User: The target is a DUF3293 domain-containing protein from Xanthomonadales, possibly one domain of a longer chain. The binder is a 63-residue minibinder.
Target sequence: MKRQHPIDDTRLVELLHAYLDARYRWQHRDDWHDLIIGLPAPGLDLRYPEAPGFGLLSAWNPLSIQRPASENRRLDRALEAELRASGLSHMPAFASAADRSWREPSWIVLGMAVEDFDALSRRYGQLGTLWWPRETAVRLRMDAARPRGLAGDPHVDWLR
Starting binder sequence: RSSDEDSDDEEFEEEMMYFFQRLMRAFEQGVSESDVVRLIRRLFGFDSEAEYDAALRYWRRFR

Structure prediction before any mutation:
Amino acid sequence: MKRQHPIDDTRLVELLHAYLDARYRWQHRDDWHDLIIGLPAPGLDLRYPEAPGFGLLSAWNPLSIQRPASENRRLDRALEAELRASGLSHMPAFASAADRSWREPSWIVLGMAVEDFDALSRRYGQLGTLWWPRETAVRLRMDAARPRGLAGDPHVDWLR
Amino acid sequence: RSSDEDSDDEEFEEEMMYFFQRLMRAFEQGVSESDVVRLIRRLFGFDSEAEYDAALRYWRRFR
Repeated sequence: MKRQHPIDDTRLVELLHAYLDARYRWQHRDDWHDLIIGLPAPGLDLRYPEAPGFGLLSAWNPLSIQRPASENRRLDRALEAELRASGLSHMPAFASAADRSWREPSWIVLGMAVEDFDALSRRYGQLGTLWWPRETAVRLRMDAARPRGLAGDPHVDWLR
Repeated sequence: RSSDEDSDDEEFEEEMMYFFQRLMRAFEQGVSESDVVRLIRRLFGFDSEAEYDAALRYWRRFR
């Protein structure tokens, strides 16, 4: 039973566009590499040939509500600890606005089943995440129902 | 300098320190500290020496 009001459709469309326009990067050695929704990630495919798929998620600002920096750091360390305990490979990533008005740390996780990935993301209140099978296009996952009247995007998955 | 500017500088330095520590925890053996500073510089898109110097001040705290 939900005790909170759902995000209204206007706000949800704003967040969708922010997530679609965001710059997503992952760390390998001494450089950053882009992830682009709608395109494959050949760097990850090449470097991790045994990974059947990839996920990108954050613990920052649950429910897309700005939080104190100390709370966000605590949540990020908790997520990091869960990923370590899972035994799955993971690496630092970041998402940011194109104009750098915001940035948040995130993690790439390798080989997590999509059901476990979605459950993890929901525990951290994350509305938008990325998940894709190897050698396929990066996809945005929205943990909400698609707003009525909004045209579908072939690379966006609405989970509710 | 206003208190708002001082607070923004402190928050920025704390954010950079957290991101630096995050990378150091995840780095494989053999990564140099200058590589991590460079990664942070590129992540934040620094064009100024002041922001680069802030990353170096953080690094000195681990010497």
What does the binding site look like?

Advisor: It mixes charge and grease. A target helix offers Arg73, Asp76, Arg77, Glu80 and Arg84. Beside it, strands present Trp32, Pro92, Phe94, Pro105 and Trp107, with Asp30, Trp60 and Arg100 on nearby loops. The binder covers this with two helices: helix 1 lies along the target's helix, and helix 2 sits over Asp30, Trp32 and Phe94. Every structure and ranking here is a computer model's prediction; no experiment has tested them.

User: Round one puts asparagine in place of Phe27, in the loop after helix 1. What was the phenylalanine doing?

Advisor: It rests on the target's Gln27, a polar partner for a greasy ring. The change ranks better, so Asn27 joins the parent sequence. Asparagine hardly contacts Gln27, while the binder's Arg25 now also lies against the target's Arg77. Probably a polar side chain is simply more at ease in this loop.

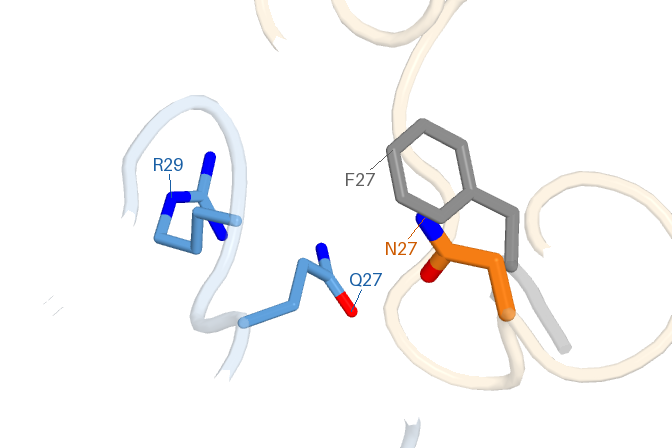
Asparagine (orange) in place of the binder's Phe27 (gray), with the target's Gln27 and Arg29 in blue. Each close-up shows one of several predicted models, with close polar atoms joined by dashes; some don't hold up in repeat predictions, and the text doesn't count them.

User: Next, four changes together: tyrosine in place of Phe19, methionine in place of Arg22, isoleucine in place of Leu23 and tyrosine in place of Arg38.

Advisor: In helix 1, Phe19 touches the target's Arg103 and Pro105, Leu23 touches Trp32 and Pro92, and Arg22 pairs with Asp76 while lying on Pro105 and Trp107. In helix 2, Arg38 pairs with Asp30. The set ranks far worse, and the model no longer settles on a placement. Two arginines that met target acids are gone, and neither replacement carries a charge; that may matter, but the round cannot say which change does the harm.

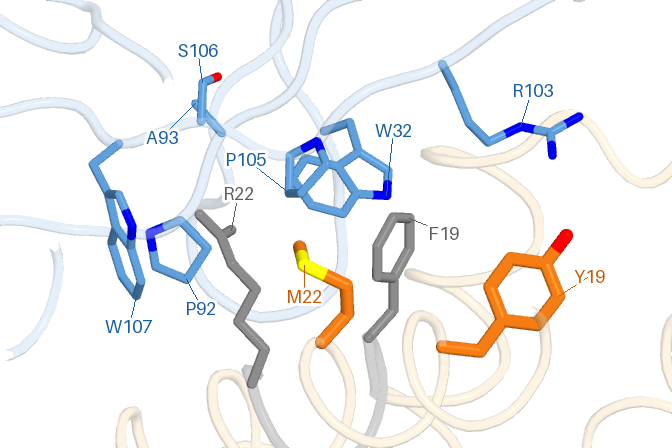
Methionine in place of Arg22 and tyrosine in place of Phe19, laid onto the earlier design's pose near the target's Trp32, Pro92, Pro105 and Trp107.

User: What about a single change, histidine in place of Tyr18?

Advisor: Tyr18 sits mid-helix 1, touching the target's Trp60, Arg73, Asp76 and Arg77 and hydrogen-bonding to Asp76. With histidine the design ranks far worse and loses its confident placement. Since nothing else changes, the loss belongs to this position. Histidine's smaller ring likely covers less of that surface.

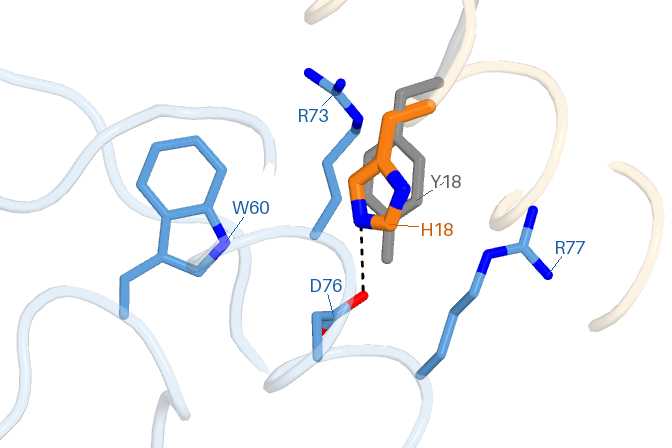
Histidine in place of the binder's Tyr18, with the target's Trp60, Arg73, Asp76 and Arg77.

User: Now serine in place of Gln29, phenylalanine in place of Val31, isoleucine in place of Arg38 and isoleucine in place of Leu39.

Advisor: Gln29 has no steady contact, and Val31 touches the target's Arg29. Arg38 pairs with Asp30, while Leu39 lies across Gln27, Asp30, Asp31 and Trp32. Together the changes rank worse, though the binder stays in place. Phe31 moves onto Gln27, Ile39 keeps only Gln27 and Trp32, and Ile38 touches nothing steadily. An uncharged side chain cannot replace the pairing with Asp30, which may be part of the cost.

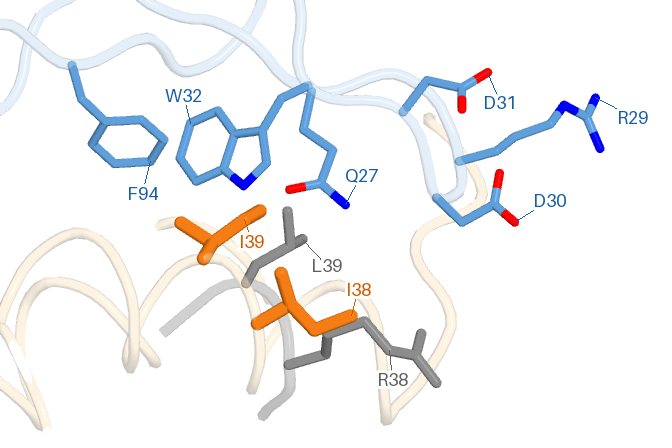
Isoleucine in place of both Leu39 and Arg38, near the target's Gln27, Asp30, Asp31, Trp32 and Phe94.

User: Suppose histidine in place of Tyr18 comes with isoleucine in place of Leu43?

Advisor: Tyr18 has the contacts already described; Leu43, in helix 2, touches the target's Phe94. The pair ranks far worse, again without a confident placement. Histidine alone already gives that result, so this round says little about isoleucine at 43.

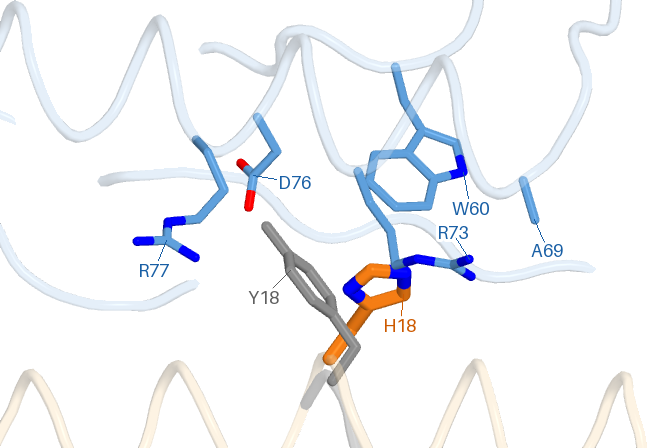
Histidine in place of Tyr18, laid onto the earlier design's pose near the target's Trp60, Ala69, Arg73, Asp76 and Arg77.

User: And valine in place of Leu23, histidine in place of Gln29, glycine in place of Asp35 and lysine in place of Leu39?

Advisor: Leu23 touches Trp32 and Pro92, Gln29 nothing steady. Asp35 lies against the target's Asp30, an awkward meeting of like charges, and Leu39 spans Gln27 to Trp32. The group ranks worse. Lys39 hydrogen-bonds to the backbone of Asp30, and Val23 reaches Gln27, Trp32 and Phe94, but Gly35 touches nothing. Meanwhile the binder's Arg38 and Arg42 lose their salt bridges with Asp30 and Asp31, which may outweigh what the lysine gains.

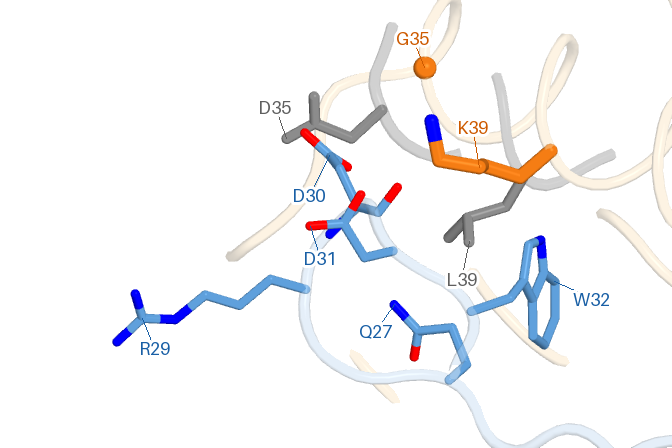
Lysine in place of Leu39 and glycine in place of Asp35, near the target's Gln27, Asp30, Asp31 and Trp32.

User: Then tyrosine in place of Glu14, Leu39 and Leu43, plus leucine in place of Arg25.

Advisor: Glu14 only grazes the target's Arg73. Arg25, near the end of helix 1, pairs with Glu80 and lies on Arg77; Leu39 and Leu43 cover Trp32 and Phe94 respectively, among other contacts. This combination ranks far worse, with no dependable placement. Large rings may not fit where two leucines did, though losing Arg25's charge could equally be responsible.

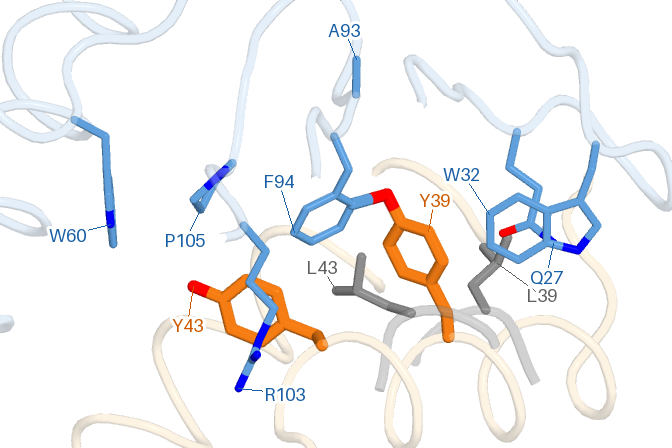
Tyrosine in place of both Leu39 and Leu43, with the target's Gln27, Trp32, Phe94, Arg103 and Pro105 among the residues drawn.

User: How about isoleucine in place of Phe19 with leucine in place of Phe44?

Advisor: Phe19 touches the target's Arg103 and Pro105, and Phe44, at the end of helix 2, also touches Arg103. This pair ranks better, and both changes enter the parent sequence. Ile19 turns to Phe94, while Leu44 stays on Arg103. Perhaps slimmer greasy side chains suit this patch, but the round doesn't show which one helps.

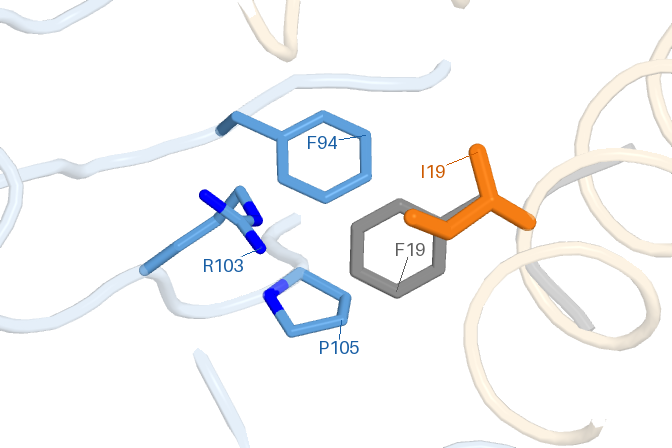
Isoleucine in place of the binder's Phe19, with the target's Phe94, Arg103 and Pro105.

User: From there, leucine in place of Glu15, alanine in place of Ile19, arginine in place of Leu39 and methionine in place of Leu43?

Advisor: Glu15 pairs with the target's Arg103, Ile19 touches Phe94, Leu39 spans Gln27 to Trp32, and Leu43 sits on Trp32 and Phe94. The result ranks far worse and the placement is lost. Less greasy cover over Trp32 and Phe94 is a plausible reason, but the four changes can't be separated.

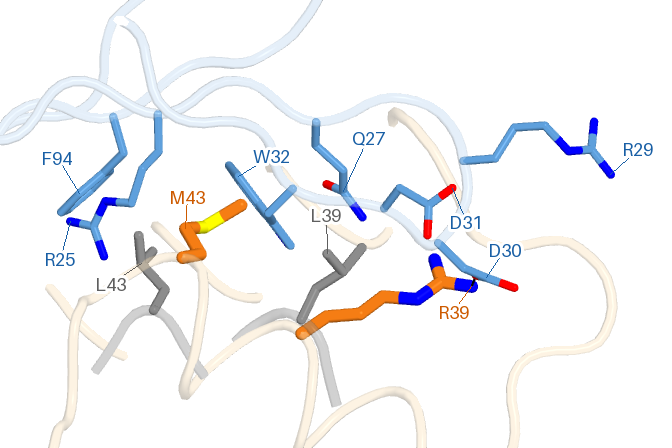
Arginine in place of Leu39 and methionine in place of Leu43, near the target's Arg25, Asp30, Asp31, Trp32 and Phe94.

User: Next, aspartate in place of Glu14, leucine in place of Tyr18, isoleucine in place of Arg22 and phenylalanine in place of Leu44.

Advisor: Glu14 now pairs with the target's Arg73. Tyr18 and Arg22 both engage Asp76, and Leu44 touches Arg103. The set ranks far worse, with no confident placement. Neither leucine nor isoleucine can offer Asp76 a polar group, a likely contributor.

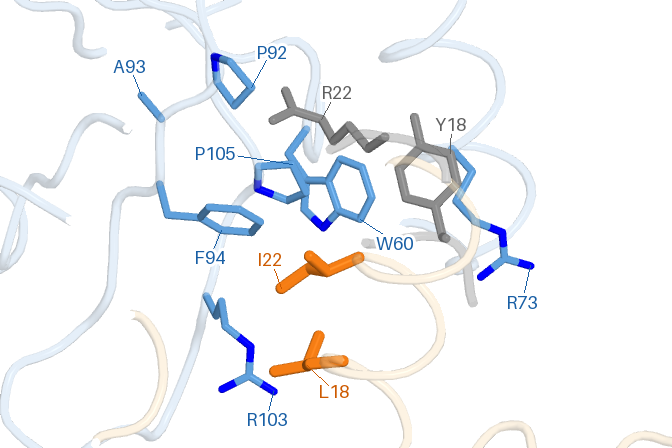
Leucine in place of Tyr18 and isoleucine in place of Arg22, laid onto the earlier design's pose near the target's Trp60, Arg73, Pro92, Phe94 and Pro105.

User: Now lysine in place of Arg38, aspartate in place of Arg42, isoleucine in place of Leu43 and valine in place of Tyr58?

Advisor: Arg38 pairs with Asp30, Arg42 with Asp31, and Leu43 covers Trp32 and Phe94. Tyr58, in helix 3, has no steady contact. The group ranks better and becomes the parent sequence. Lys38 keeps the salt bridge and adds a hydrogen bond to Asp30's backbone. Asp42 gives up Asp31, but its backbone bonds with the target's Arg25. Ile43 holds Trp32 and Phe94 and adds Arg25. Keeping a positive charge at 38 and grease at 43 probably helps, though credit can't be divided.

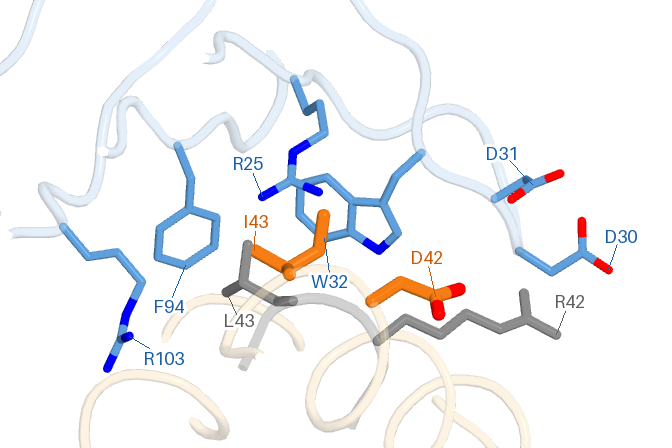
Isoleucine in place of Leu43 and aspartate in place of Arg42, near the target's Arg25, Asp30, Asp31, Trp32 and Phe94.

User: Does histidine in place of Arg22, alone, keep what the arginine does?

Advisor: Arg22 pairs with Asp76, lies on Pro105 and Trp107, and hydrogen-bonds to the backbone of Ser106. The swap ranks far worse. His22 still touches both greasy residues, adds Pro92, and bonds to the backbones of Ala93 and Ser106, yet the salt bridge with Asp76 is gone. That missing charge pair is the likeliest reason.

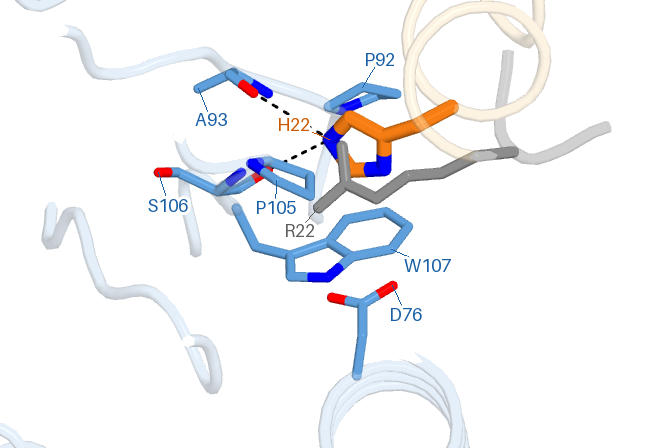
Histidine in place of the binder's Arg22, with the target's Asp76, Pro92, Ala93, Pro105, Ser106 and Trp107.

User: What of leucine in place of Val31 and isoleucine in place of Val37, both mild?

Advisor: Neither valine has a steady contact with the target. Even so, the pair ranks far worse. Leu31 just grazes Gln27, Ile37 touches nothing, and the binder's Leu23 even gains Trp32 and Pro92. The contacts don't explain this result.

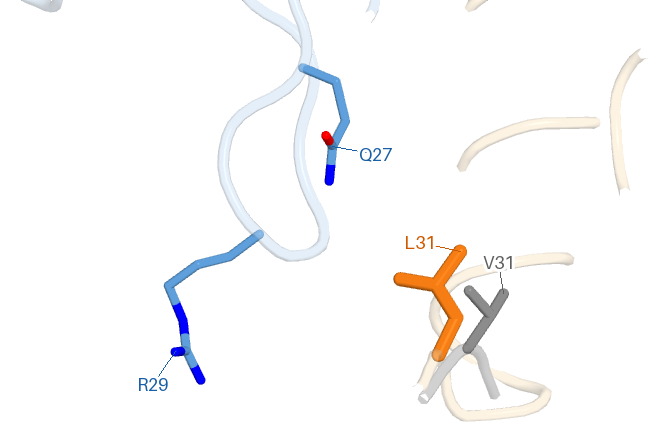
Leucine in place of the binder's Val31, with the target's Gln27 and Arg29.

User: Try leucine in place of Tyr18, Ile43 and Phe46, with serine in place of Lys38.

Advisor: Tyr18 holds the target's helix, Lys38 pairs with Asp30, Ile43 covers Arg25, Trp32 and Phe94, and Phe46 grazes Arg100 and Arg103. The set ranks far worse, and confidence in the placement vanishes. Serine has no charge for Asp30 and leucine no hydroxyl for Asp76; either could contribute.

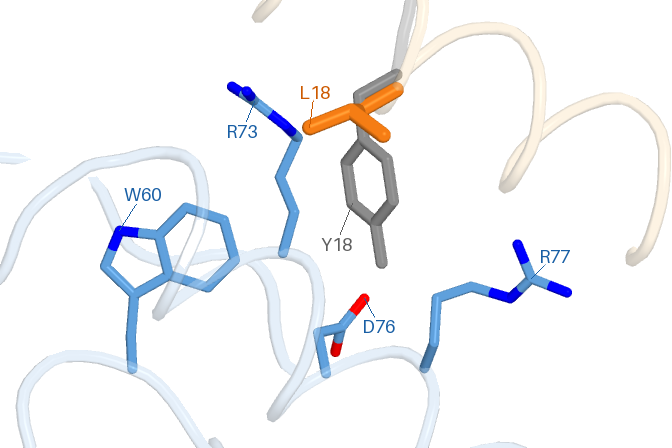
Leucine in place of Tyr18, laid onto the earlier design's pose near the target's Trp60, Arg73, Asp76 and Arg77.

User: And lysine in place of Glu10, aspartate in place of Glu14, histidine in place of Tyr18 and glutamine in place of Ile43?

Advisor: Glu10 touches nothing steadily, Glu14 pairs with Arg73, and Tyr18 and Ile43 have the contacts just given. Again the design ranks far worse, this time with its contacts still readable. His18 keeps Arg73 and Asp76 but loses Trp60 and Arg77; Asp14 only brushes Arg73; Gln43 loses Phe94. Smaller or more polar side chains probably leave too much uncovered.

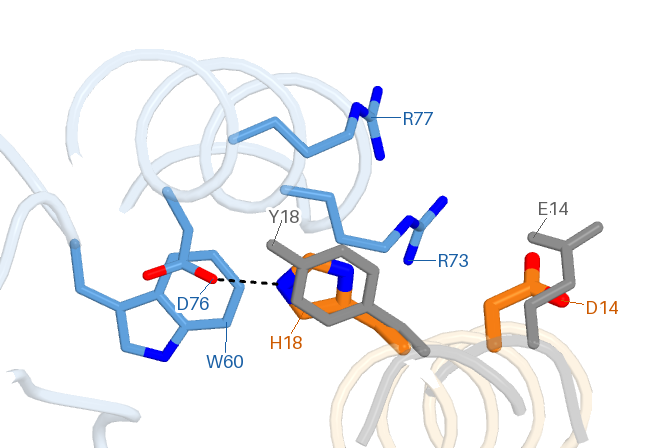
Histidine in place of Tyr18 and aspartate in place of Glu14, with the target's Trp60, Arg73, Asp76 and Arg77.

User: Finally, tyrosine in place of Glu15, glycine in place of Tyr18, leucine in place of Ile43 and serine in place of Asp47?

Advisor: Glu15 grazes Arg73, Tyr18 and Ile43 are as before, and Asp47 pairs with the target's Arg100. The combination ranks far worse, with no trusted placement. Glycine has no side chain to fill tyrosine's place, a likely part of the loss.

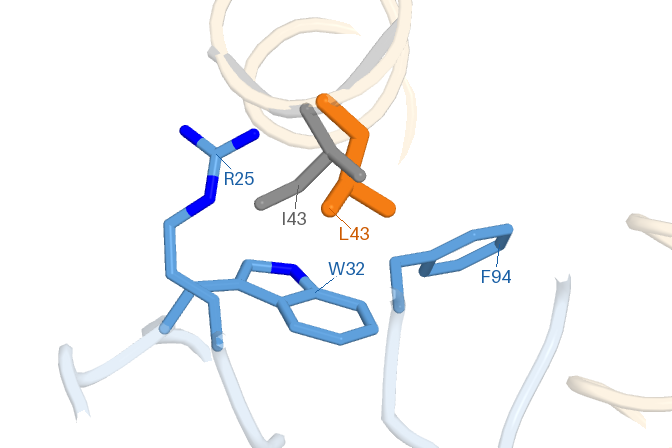
Leucine in place of Ile43, laid onto the earlier design's pose near the target's Arg25, Trp32 and Phe94.

User: Which sequence is best overall, then?

Advisor: The parent sequence as it stood after lysine 38, aspartate 42, isoleucine 43 and valine 58 came in, which also carries Asn27, Ile19 and Leu44. It ranks far better than the start, with a confident predicted interface.
Best binder sequence: RSSDEDSDDEEFEEEMMYIFQRLMRANEQGVSESDVVKLIRDILGFDSEAEYDAALRVWRRFR

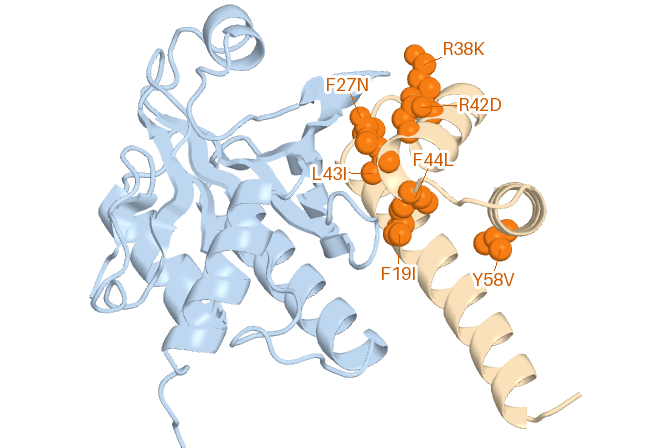
The whole complex, target in pale blue and binder in pale orange, with side chains that differ from the start shown as orange spheres.

User: So what does this target want from a binder?

Advisor: The predictions favor a tyrosine at 18, against Trp60, Arg73, Asp76 and Arg77: histidine alone ranks far worse, and leucine and glycine do no better within groups. They favor arginine at 22, whose charge meets Asp76 while its length lies on Pro105 and Trp107; histidine alone fails to replace it.

Other lessons are less certain because changes came together. Position 38 seems to want a positive charge for Asp30, and lysine or arginine provides it. Positions 39 and 43 seem to want medium-sized greasy side chains over Trp32 and Phe94, with leucine at 39 and isoleucine at 43 in the best design. Glu14 facing Arg73, Arg25 facing Glu80 and Asp47 facing Arg100 look worth keeping. In the loop, polar Asn27 is favored over phenylalanine.

Avoid trimming Tyr18, removing the charge at 22, or placing uncharged side chains at 38. Treat Val31 and Val37 cautiously too: changing both ranks far worse, for reasons the contacts don't reveal.